Scientist: The target is the redox-sensitive transcriptional activator SoxR from Pseudomonadota.

Target sequence: MHLKIGEISARTGVSLATLRFYESKGLIHAERDASGHRVFLRSAIRRVSFILIAQQLGFSLRRIQAVLSTLPDHRTPTIQDWAKLSAEFSVDIDRRITDLERMKSALTGCMRCGCLSLEHCTLYNAEDHAAQLGPGPHLE

Starting minibinder sequence: SEAVERFYDREFPRTGQLLKRTVQAVVASGSPRDRARLRRRASRLARLFLFIFLMGDAVEAAEEAQ

Computed backbone of the complex, before any changes:
Amino acid sequence: MHLKIGEISARTGVSLATLRFYESKGLIHAERDASGHRVFLRSAIRRVSFILIAQQLGFSLRRIQAVLSTLPDHRTPTIQDWAKLSAEFSVDIDRRITDLERMKSALTGCMRCGCLSLEHCTLYNAEDHAAQLGPGPHLE
Amino acid sequence: SEAVERFYDREFPRTGQLLKRTVQAVVASGSPRDRARLRRRASRLARLFLFIFLMGDAVEAAEEAQ
Repeated sequence: MHLKIGEISARTGVSLATLRFYESKGLIHAERDASGHRVFLRSAIRRVSFILIAQQLGFSLRRIQAVLSTLPDHRTPTIQDWAKLSAEFSVDIDRRITDLERMKSALTGCMRCGCLSLEHCTLYNAEDHAAQLGPGPHLE
Repeated sequence: SEAVERFYDREFPRTGQLLKRTVQAVVASGSPRDRARLRRRASRLARLFLFIFLMGDAVEAAEEAQ
């Protein structure tokens, strides 16, 4: 039922350091057993896997936290809960794809014109564009 | 019980990887028709990914009540 942090690391492939970071940001929650040792519910495996995949898709931790905070707490999700949350997540995925396509087009434009000057590159000089895209793990 | 847990543990990471690959395929596609088809698949996979996540939590909660 409950797992230690090393078991979560082994099951998810996420380092101990990264798991502690997620905990410090409130993305996962450790409980204390009767002896005071840190333990996690088995659901933490799925939660860590969700965070990992979402980061690989380019979502910020802040966005991931927002999605996780909308999940039902201390109750079984209803079909309405699922429908609402899945629709919101699907919209987020569509938006991320659009952002990636926009970035690809901008890079192709730079390479086509042969521009090596950052002063004229639309990708580099786009007002707030690069900041809004945010750096995330690149997907393979 | 345990068989159900193994199913969700197996299917959830697999669905996440399929979602990731489908998103990558959308970006890589050169055909507007293929991109539209792949975006619809990505939307369905996103819904499935979250569904398995939520159902796994429900199974764990039920087991804790025992």

Colleague: All structures and binding changes here are computed by a model, not measured.

Scientist: Binder Glu5, in helix 1, rests against target Arg42. Does p.Glu5Leu improve complementarity at the interface?

Colleague: Yes, predicted binding improves, making this variant the running best. Leu5 keeps that contact, while binder Asp9 gains a salt bridge to target Arg42 and helix 2 adds contacts with target Trp82 and Phe89. Leucine may support the arginine's hydrocarbon stem while leaving its charge free to pair.

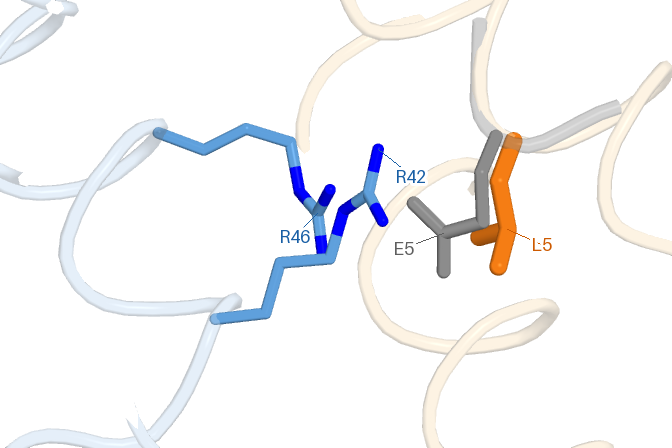
The p.Glu5Leu site with target Arg42 and Arg46, showing the old side chain in gray, the new in orange and target residues in blue. Here and below, any dashes link polar atoms that lie close in one sampled model; some don't hold up in repeat predictions, and the text doesn't count them.

Scientist: Binder Arg39, in helix 2, forms a salt bridge with target Glu101, hydrogen-bonds to Thr98 and the Asp94 backbone, and touches Ile97. Is p.Arg39Ser likely to gain or lose affinity?

Colleague: It is predicted to lose a great deal. The variant has no reliable modelled placement, but serine is probably too short to reach those partners.

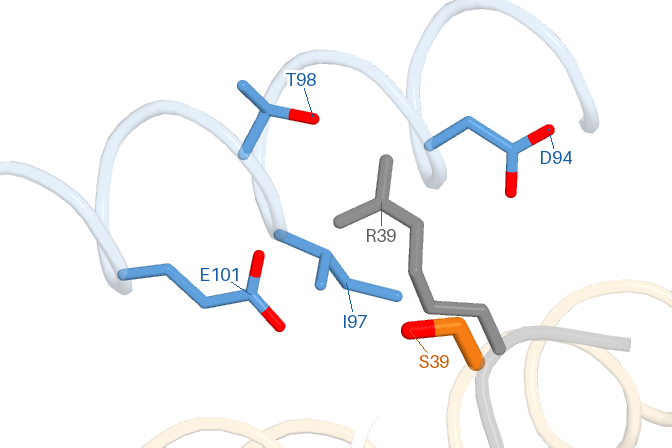
The p.Arg39Ser site with target Asp94, Ile97, Thr98 and Glu101.

Scientist: In helix 2, binder Arg47 touches target Ser86 and has a backbone hydrogen bond with Trp82. Binder Leu50 meets target Phe50, Leu85, Ser86 and Phe89. Tell me if p.Arg47Tyr with p.Leu50Ala compromises binding.

Colleague: Yes, predicted binding is compromised, and the new contacts are uncertain. Alanine may leave a hydrophobic patch underfilled, though the tyrosine could also contribute.

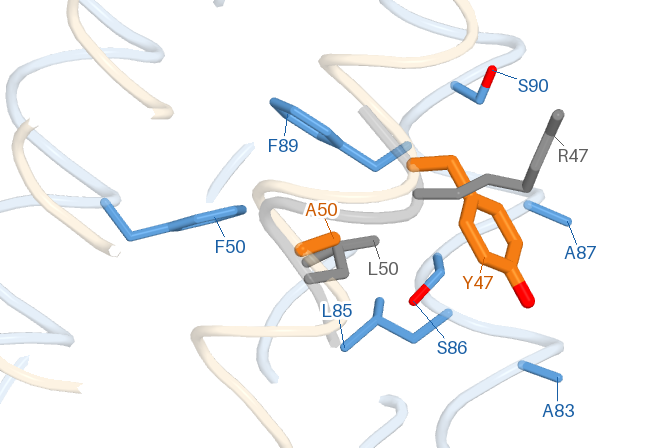
The p.Arg47Tyr and p.Leu50Ala sites with target Phe50, Leu85, Ser86 and Phe89.

Scientist: Binder Phe12, in helix 1, lies against target Arg46, Ser49 and Phe50, while binder Asp57, in helix 2, pairs with that arginine. True or false: p.Phe12Ala with p.Asp57Asn would outperform the running best.

Colleague: False, they are predicted to roughly tie, so neither mutation is kept. Ala12 only grazes target Arg46, and Asn57 hydrogen-bonds to it. New contacts from binder Asp9 and Pro13 to target Ile45 and Ser49 may offset the losses.

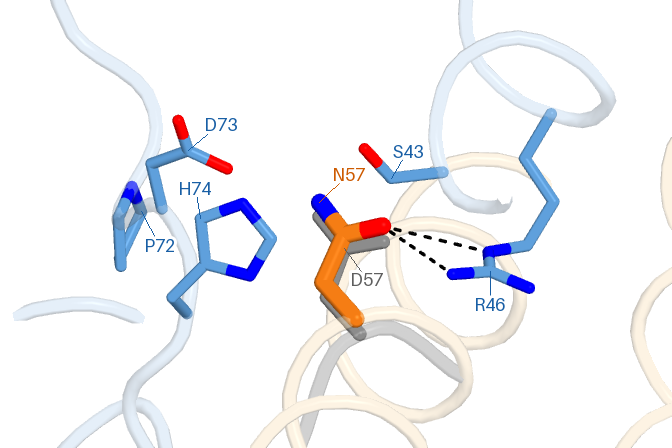
The p.Asp57Asn site with target Ser43, Arg46 and Pro72.

Scientist: Binder Glu2, in helix 1, pairs with target Arg42. In helix 2, binder Phe53 meets target Arg46, Arg47, Phe50, Leu68 and Leu71, and binder Leu54 meets target Pro77, Trp82 and Leu85. Which way does binding move with p.Glu2Gln, p.Phe53Glu and p.Leu54Val?

Colleague: Sharply downward in the prediction, with no dependable bound arrangement. Burying a charge among hydrophobic residues is a plausible cost, although the mutations cannot be separated.

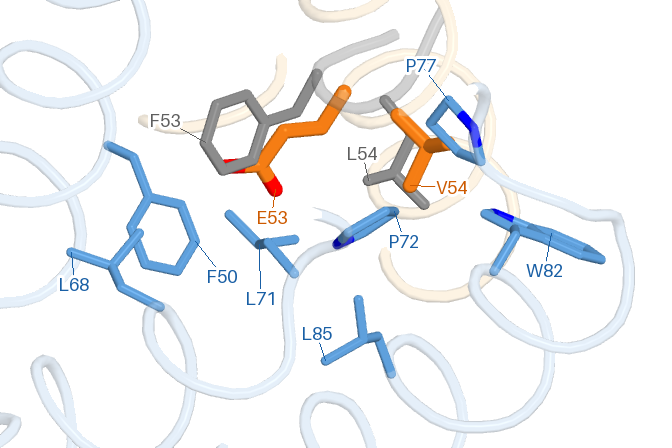
The p.Phe53Glu and p.Leu54Val sites, laid onto the earlier design's pose, with target Phe50, Leu71 and Trp82.

Scientist: In helix 1, binder Gln17 touches target Ile53, and binder Leu19 touches target Leu57. Does p.Gln17Val with p.Leu19Val improve complementarity?

Colleague: No, predicted binding worsens greatly, and the geometry is unresolved. Valine is shorter and less favorable in helices than either original residue, so both reach and helix stability may suffer.

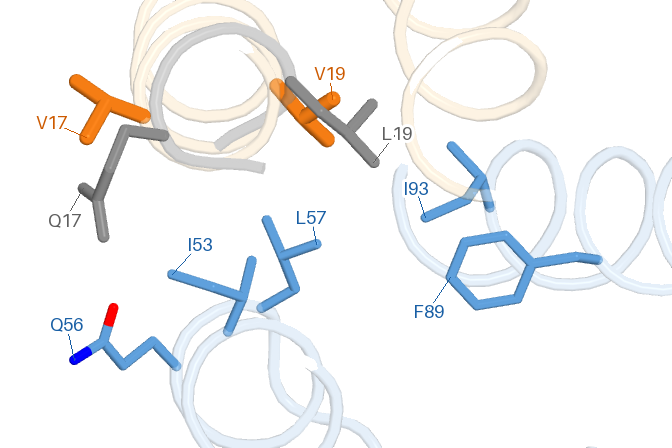
The p.Gln17Val and p.Leu19Val sites with target Ile53, Gln56 and Leu57.

Scientist: Binder Val23, in helix 1, contacts target Leu57 and Ile97, while binder Arg47 and Leu54 sit around target Trp82. Assess whether p.Val23Ile, p.Arg47His and p.Leu54Ile together gain or lose affinity.

Colleague: They are expected to lose affinity. Without a trustworthy structure, the contacts cannot say why or which mutation is responsible.

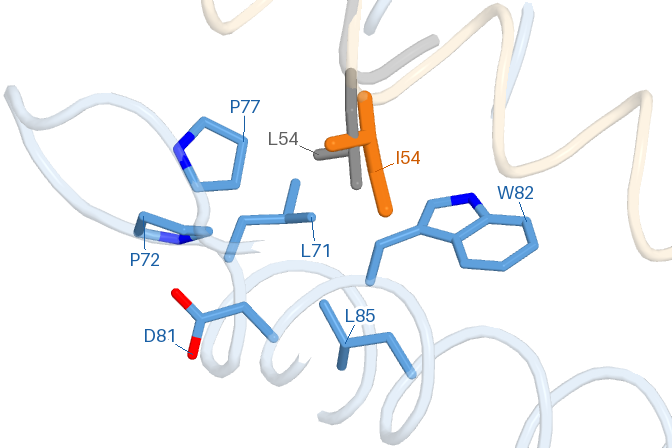
The p.Leu54Ile site with target Pro77, Trp82 and Leu85.

Scientist: In helix 1, binder Gly16 brushes target Ile53, and binder Lys20 hydrogen-bonds to target Gln56 and touches Leu57. Binder Glu60, in helix 2, pairs with target Arg46 and hydrogen-bonds to the Arg42 and Ser43 backbone. Do p.Gly16Val, p.Lys20Gln and p.Glu60Trp together compromise binding?

Colleague: Yes, severely, according to the model, which cannot place this variant with confidence. Tryptophan may disrupt the glutamate's polar network, or valine may crowd the interface, but neither effect is isolated.

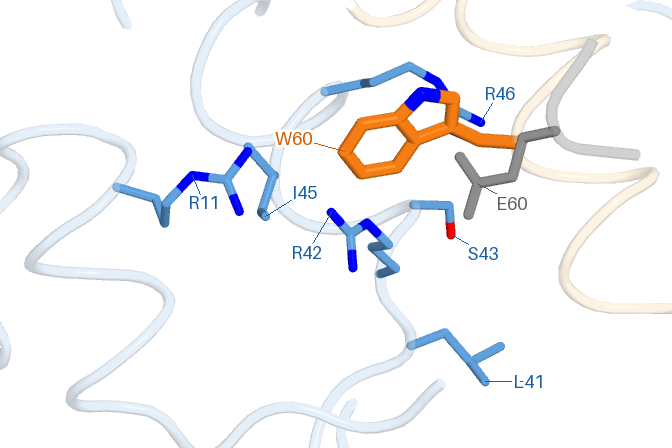
The p.Glu60Trp site with target Arg42, Ser43 and Arg46.

Scientist: Binder Arg39 still spans target Asp94, Ile97, Thr98 and Glu101. True or false: p.Arg39His would outperform the running best.

Colleague: False, it is predicted to underperform. Its contacts are uncertain, but histidine, like serine, lacks arginine's reach and dependable positive charge, which probably suit this acidic patch.

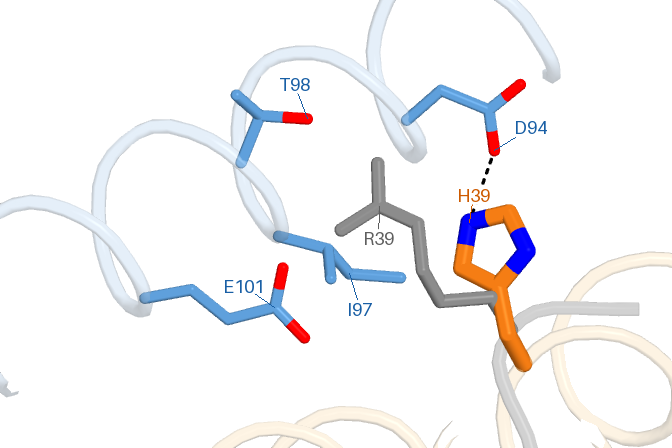
The p.Arg39His site with target Asp94, Ile97, Thr98 and Glu101.

Scientist: Binder Lys20 lies along target Gln56 and Leu57, and binder Leu54 against target Pro77, Trp82 and Leu85. For p.Lys20Ile with p.Leu54Met, indicate the direction of any change.

Colleague: Upward: predicted binding improves greatly, and both mutations enter the running best. Ile20 gives up the hydrogen bond but adds target Ile53. Met54 keeps leucine's partners and adds target Leu71, Pro72 and Asp81. Broader nonpolar packing probably helps, though either site could dominate.

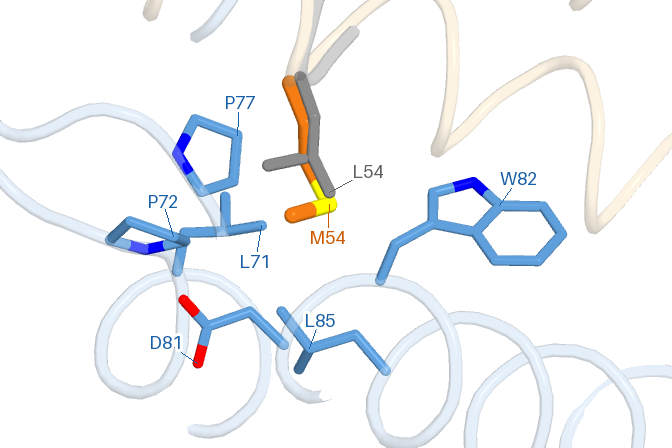
The p.Leu54Met site with target Leu71, Pro72, Pro77, Asp81, Trp82 and Leu85.

Scientist: Binder Leu50 now touches target Leu85, Ser86 and Phe89. Does p.Leu50Ile improve complementarity?

Colleague: Yes, modelled binding improves, and the mutation is kept. Ile50 has the same partners, while binder Leu19 gains target Phe89 and binder Ala46 gains target Ser90. The different branching may let neighboring residues settle closer.

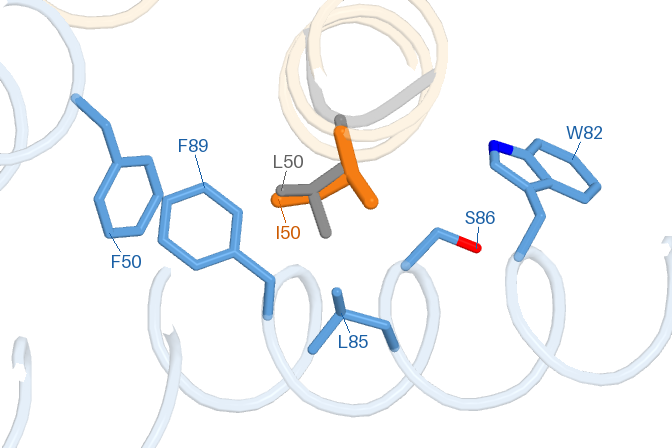
The p.Leu50Ile site with target Leu85, Ser86 and Phe89.

Scientist: Binder Glu2 pairs with target Arg42. In helix 2, binder Ala46 touches target Phe89 and Ser90, and binder Gly56 makes a backbone hydrogen bond to target Arg46. Would p.Glu2Trp, p.Ala46Thr and p.Gly56Trp together gain or lose affinity?

Colleague: The prediction is a loss. Trp2 finds no stable partner, Thr46 keeps alanine's contacts, and Trp56 leans on target Arg46 without the hydrogen bond. Binder Phe12 and Leu19 also shed contacts, so both polar and packing losses may contribute.

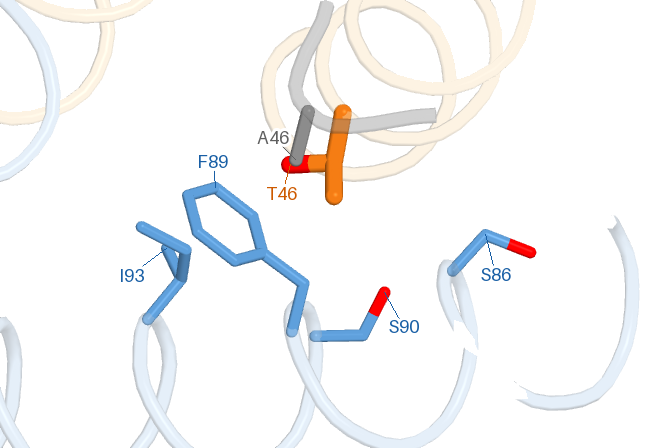
The p.Ala46Thr site with target Phe89, Ser90 and Ile93.

Scientist: Binder Val26, in helix 1, touches target Ile97, and binder Arg35, in helix 2, skims target Glu101. Binder Phe53 sits among target Arg46, Arg47, Phe50, Leu68 and Leu71. Tell me if combining p.Val26Met, p.Arg35Leu and p.Phe53Ala compromises binding.

Colleague: Yes, predicted binding falls steeply, and no clear docking emerges. Both variants that remove the Phe53 ring fare badly, suggesting that it matters, although each carries other mutations.

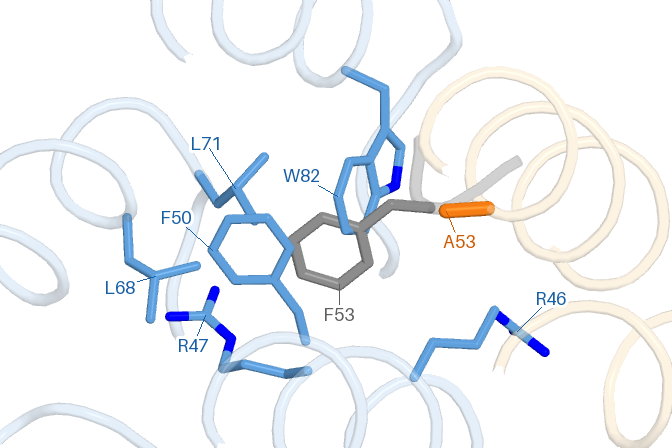
The p.Phe53Ala site with target Arg46, Arg47, Phe50, Leu68 and Leu71.

Scientist: Binder Asp57 has a salt bridge to target Arg46. True or false: p.Asp57Trp would outperform the running best.

Colleague: False, it is expected to underperform. Trp57 reaches target Leu71 and Pro77, but binder Ala46, Phe53 and Glu60 lose contacts. Since the asparagine variant holds up without the salt bridge, disruptive bulk seems the likelier cause.

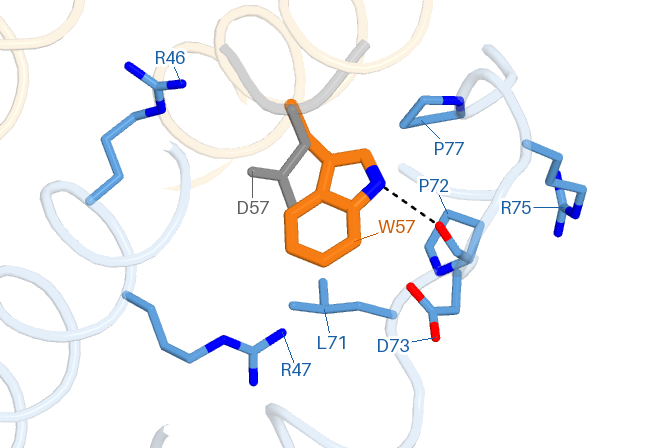
The p.Asp57Trp site with target Arg46, Leu71 and Pro77.

Scientist: Binder Asp9, in helix 1, forms salt bridges with target Arg11, Arg42 and Arg46. In which direction, if any, does p.Asp9Glu move binding?

Colleague: There is no clear predicted change, so aspartate stays. Glu9 pairs with target Arg11 and Arg42, and trades the Arg46 bridge for packing against Arg42 and Ile45. Keeping the negative charge apparently suffices.

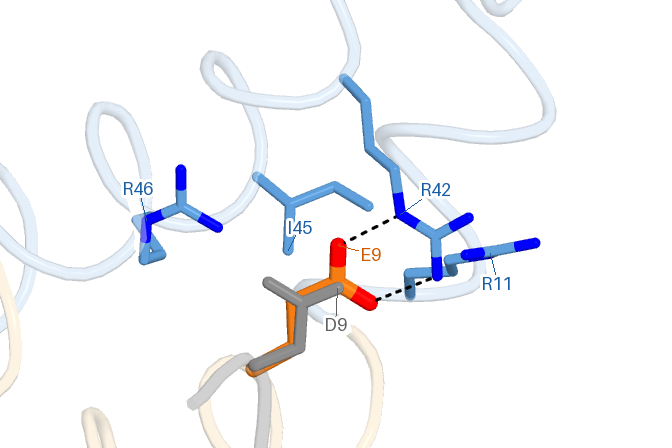
The p.Asp9Glu site with target Arg11, Arg42, Ile45 and Arg46.

Scientist: Binder Arg47 touches target Ser86, and binder Ile50 touches target Leu85, Ser86 and Phe89. Does p.Arg47Lys with p.Ile50Met improve complementarity?

Colleague: No, computed binding is essentially unchanged, and the running best stands. Lys47 adds target Ser90, while Met50 loses target Leu85. These conservative swaps may be individually neutral or may cancel.

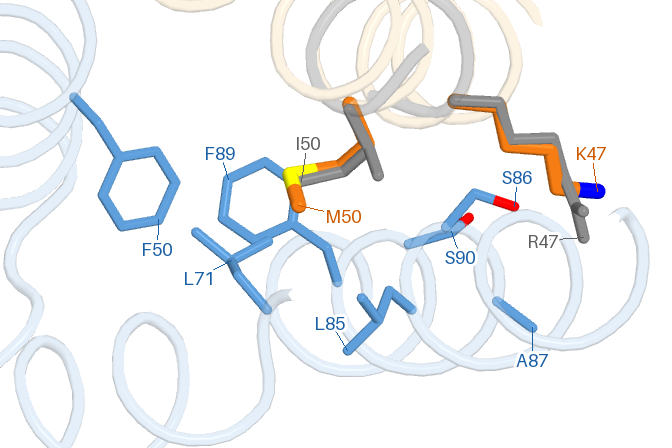
The p.Arg47Lys and p.Ile50Met sites with target Leu85, Ser86, Phe89 and Ser90.

Scientist: Binder Phe12 meets target Arg46, Ser49 and Phe50, and its neighbor Pro13 grazes target Ser49 and Ile53. Binder Glu64, late in helix 2, brushes target Leu41. Assess the likely affinity change for p.Phe12Ile, p.Pro13Arg and p.Glu64Asp together.

Colleague: A gain is predicted, and all three join the running best. Ile12 retains only target Arg46, while Arg13 and Asp64 make glancing contacts. Binder Glu2 gains a salt bridge to target Arg11, and binder Asp9 reaches target Ile45. Replacing proline may steady helix 1, but the contacts single out no cause.

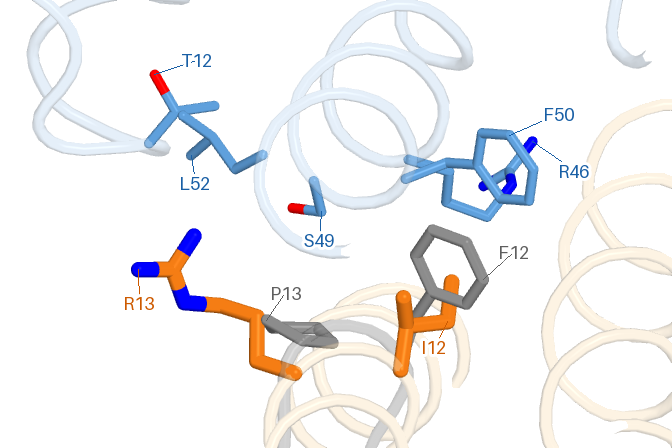
The p.Phe12Ile and p.Pro13Arg sites with target Thr12, Arg46, Ser49 and Phe50.

Scientist: In helix 2, binder Asp57 now pairs with target Arg46 and Arg47, and binder Ala61 just reaches target Thr76. Does p.Asp57Leu with p.Ala61Leu compromise binding?

Colleague: No, predicted binding is intact but no better, so neither is kept. Leu57 rests on target Arg46 and Pro77, and Leu61 on target Arg75. That packing, plus a hydrogen bond from binder Gln17 to target Gln56, may balance the lost salt bridges.

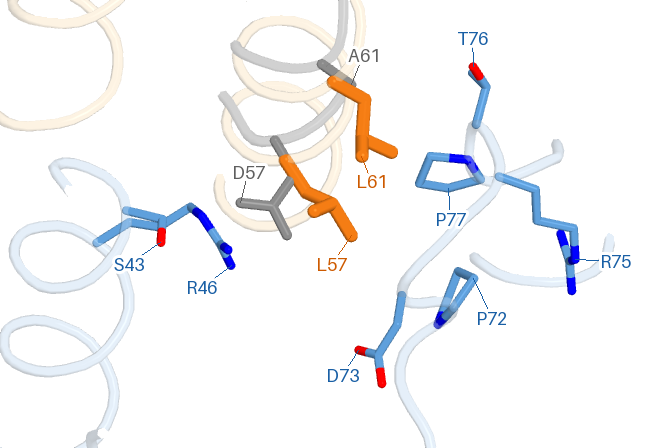
The p.Asp57Leu and p.Ala61Leu sites with target Arg46, Arg75, Thr76 and Pro77.

Scientist: Binder Asp9 now pairs with target Arg11 and Arg42 and touches Ile45. True or false: p.Asp9Arg would outperform the running best.

Colleague: False, it is predicted to underperform by a wide margin. Arg9 still touches target Ile45 but puts positive charge beside both arginines. Repulsion replacing attraction is the likely reason, consistent with glutamate being tolerated.

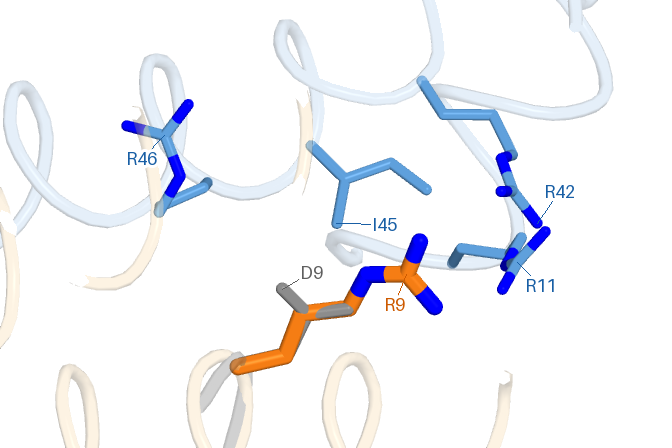
The p.Asp9Arg site with target Arg11, Arg42 and Ile45.

Scientist: Which variant ranks best overall?

Colleague: The one carrying p.Glu5Leu, p.Phe12Ile, p.Pro13Arg, p.Lys20Ile, p.Leu50Ile, p.Leu54Met and p.Glu64Asp. It is predicted to bind far better than the start, with a confidently modelled interface.

Its sequence is: SEAVLRFYDREIRRTGQLLIRTVQAVVASGSPRDRARLRRRASRLARLFIFIFMMGDAVEAAEDAQ

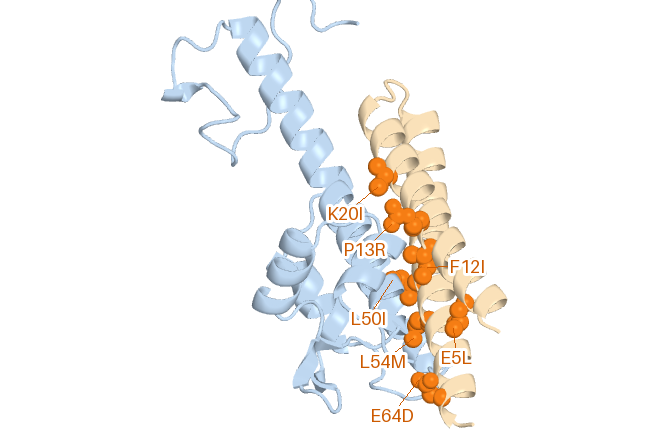
The final complex, with the target pale blue, the binder pale orange and side chains that differ from the start as orange spheres.

Scientist: What does this target want from a binder?

Colleague: The predictions favor a hydrophobic center flanked by matched charges. On binder helix 1, Leu19, Ile20 and Val23 cover the surface around target Leu57. On helix 2, Phe49, Ile50, Phe53 and Met54 cover target Phe50, Leu71, Trp82 and Phe89. Isoleucine at binder position 50 and leucine at 5 each help alone, whereas support for binder Ile20, Phe53 and Met54 comes from combined mutations.

Around that center, the model favors an acid at binder position 9, facing target Arg11 and Arg42, and arginine at binder position 39, facing target Asp94 and Glu101. Binder Glu60 probably helps by pairing with target Arg46, while binder positions 12 and 57 appear more permissive. Within the binder, the predictions argue against positive charge at 9, shorter uncharged residues at 39 and tryptophan at 57, and less directly against losing the aromatic ring at 53.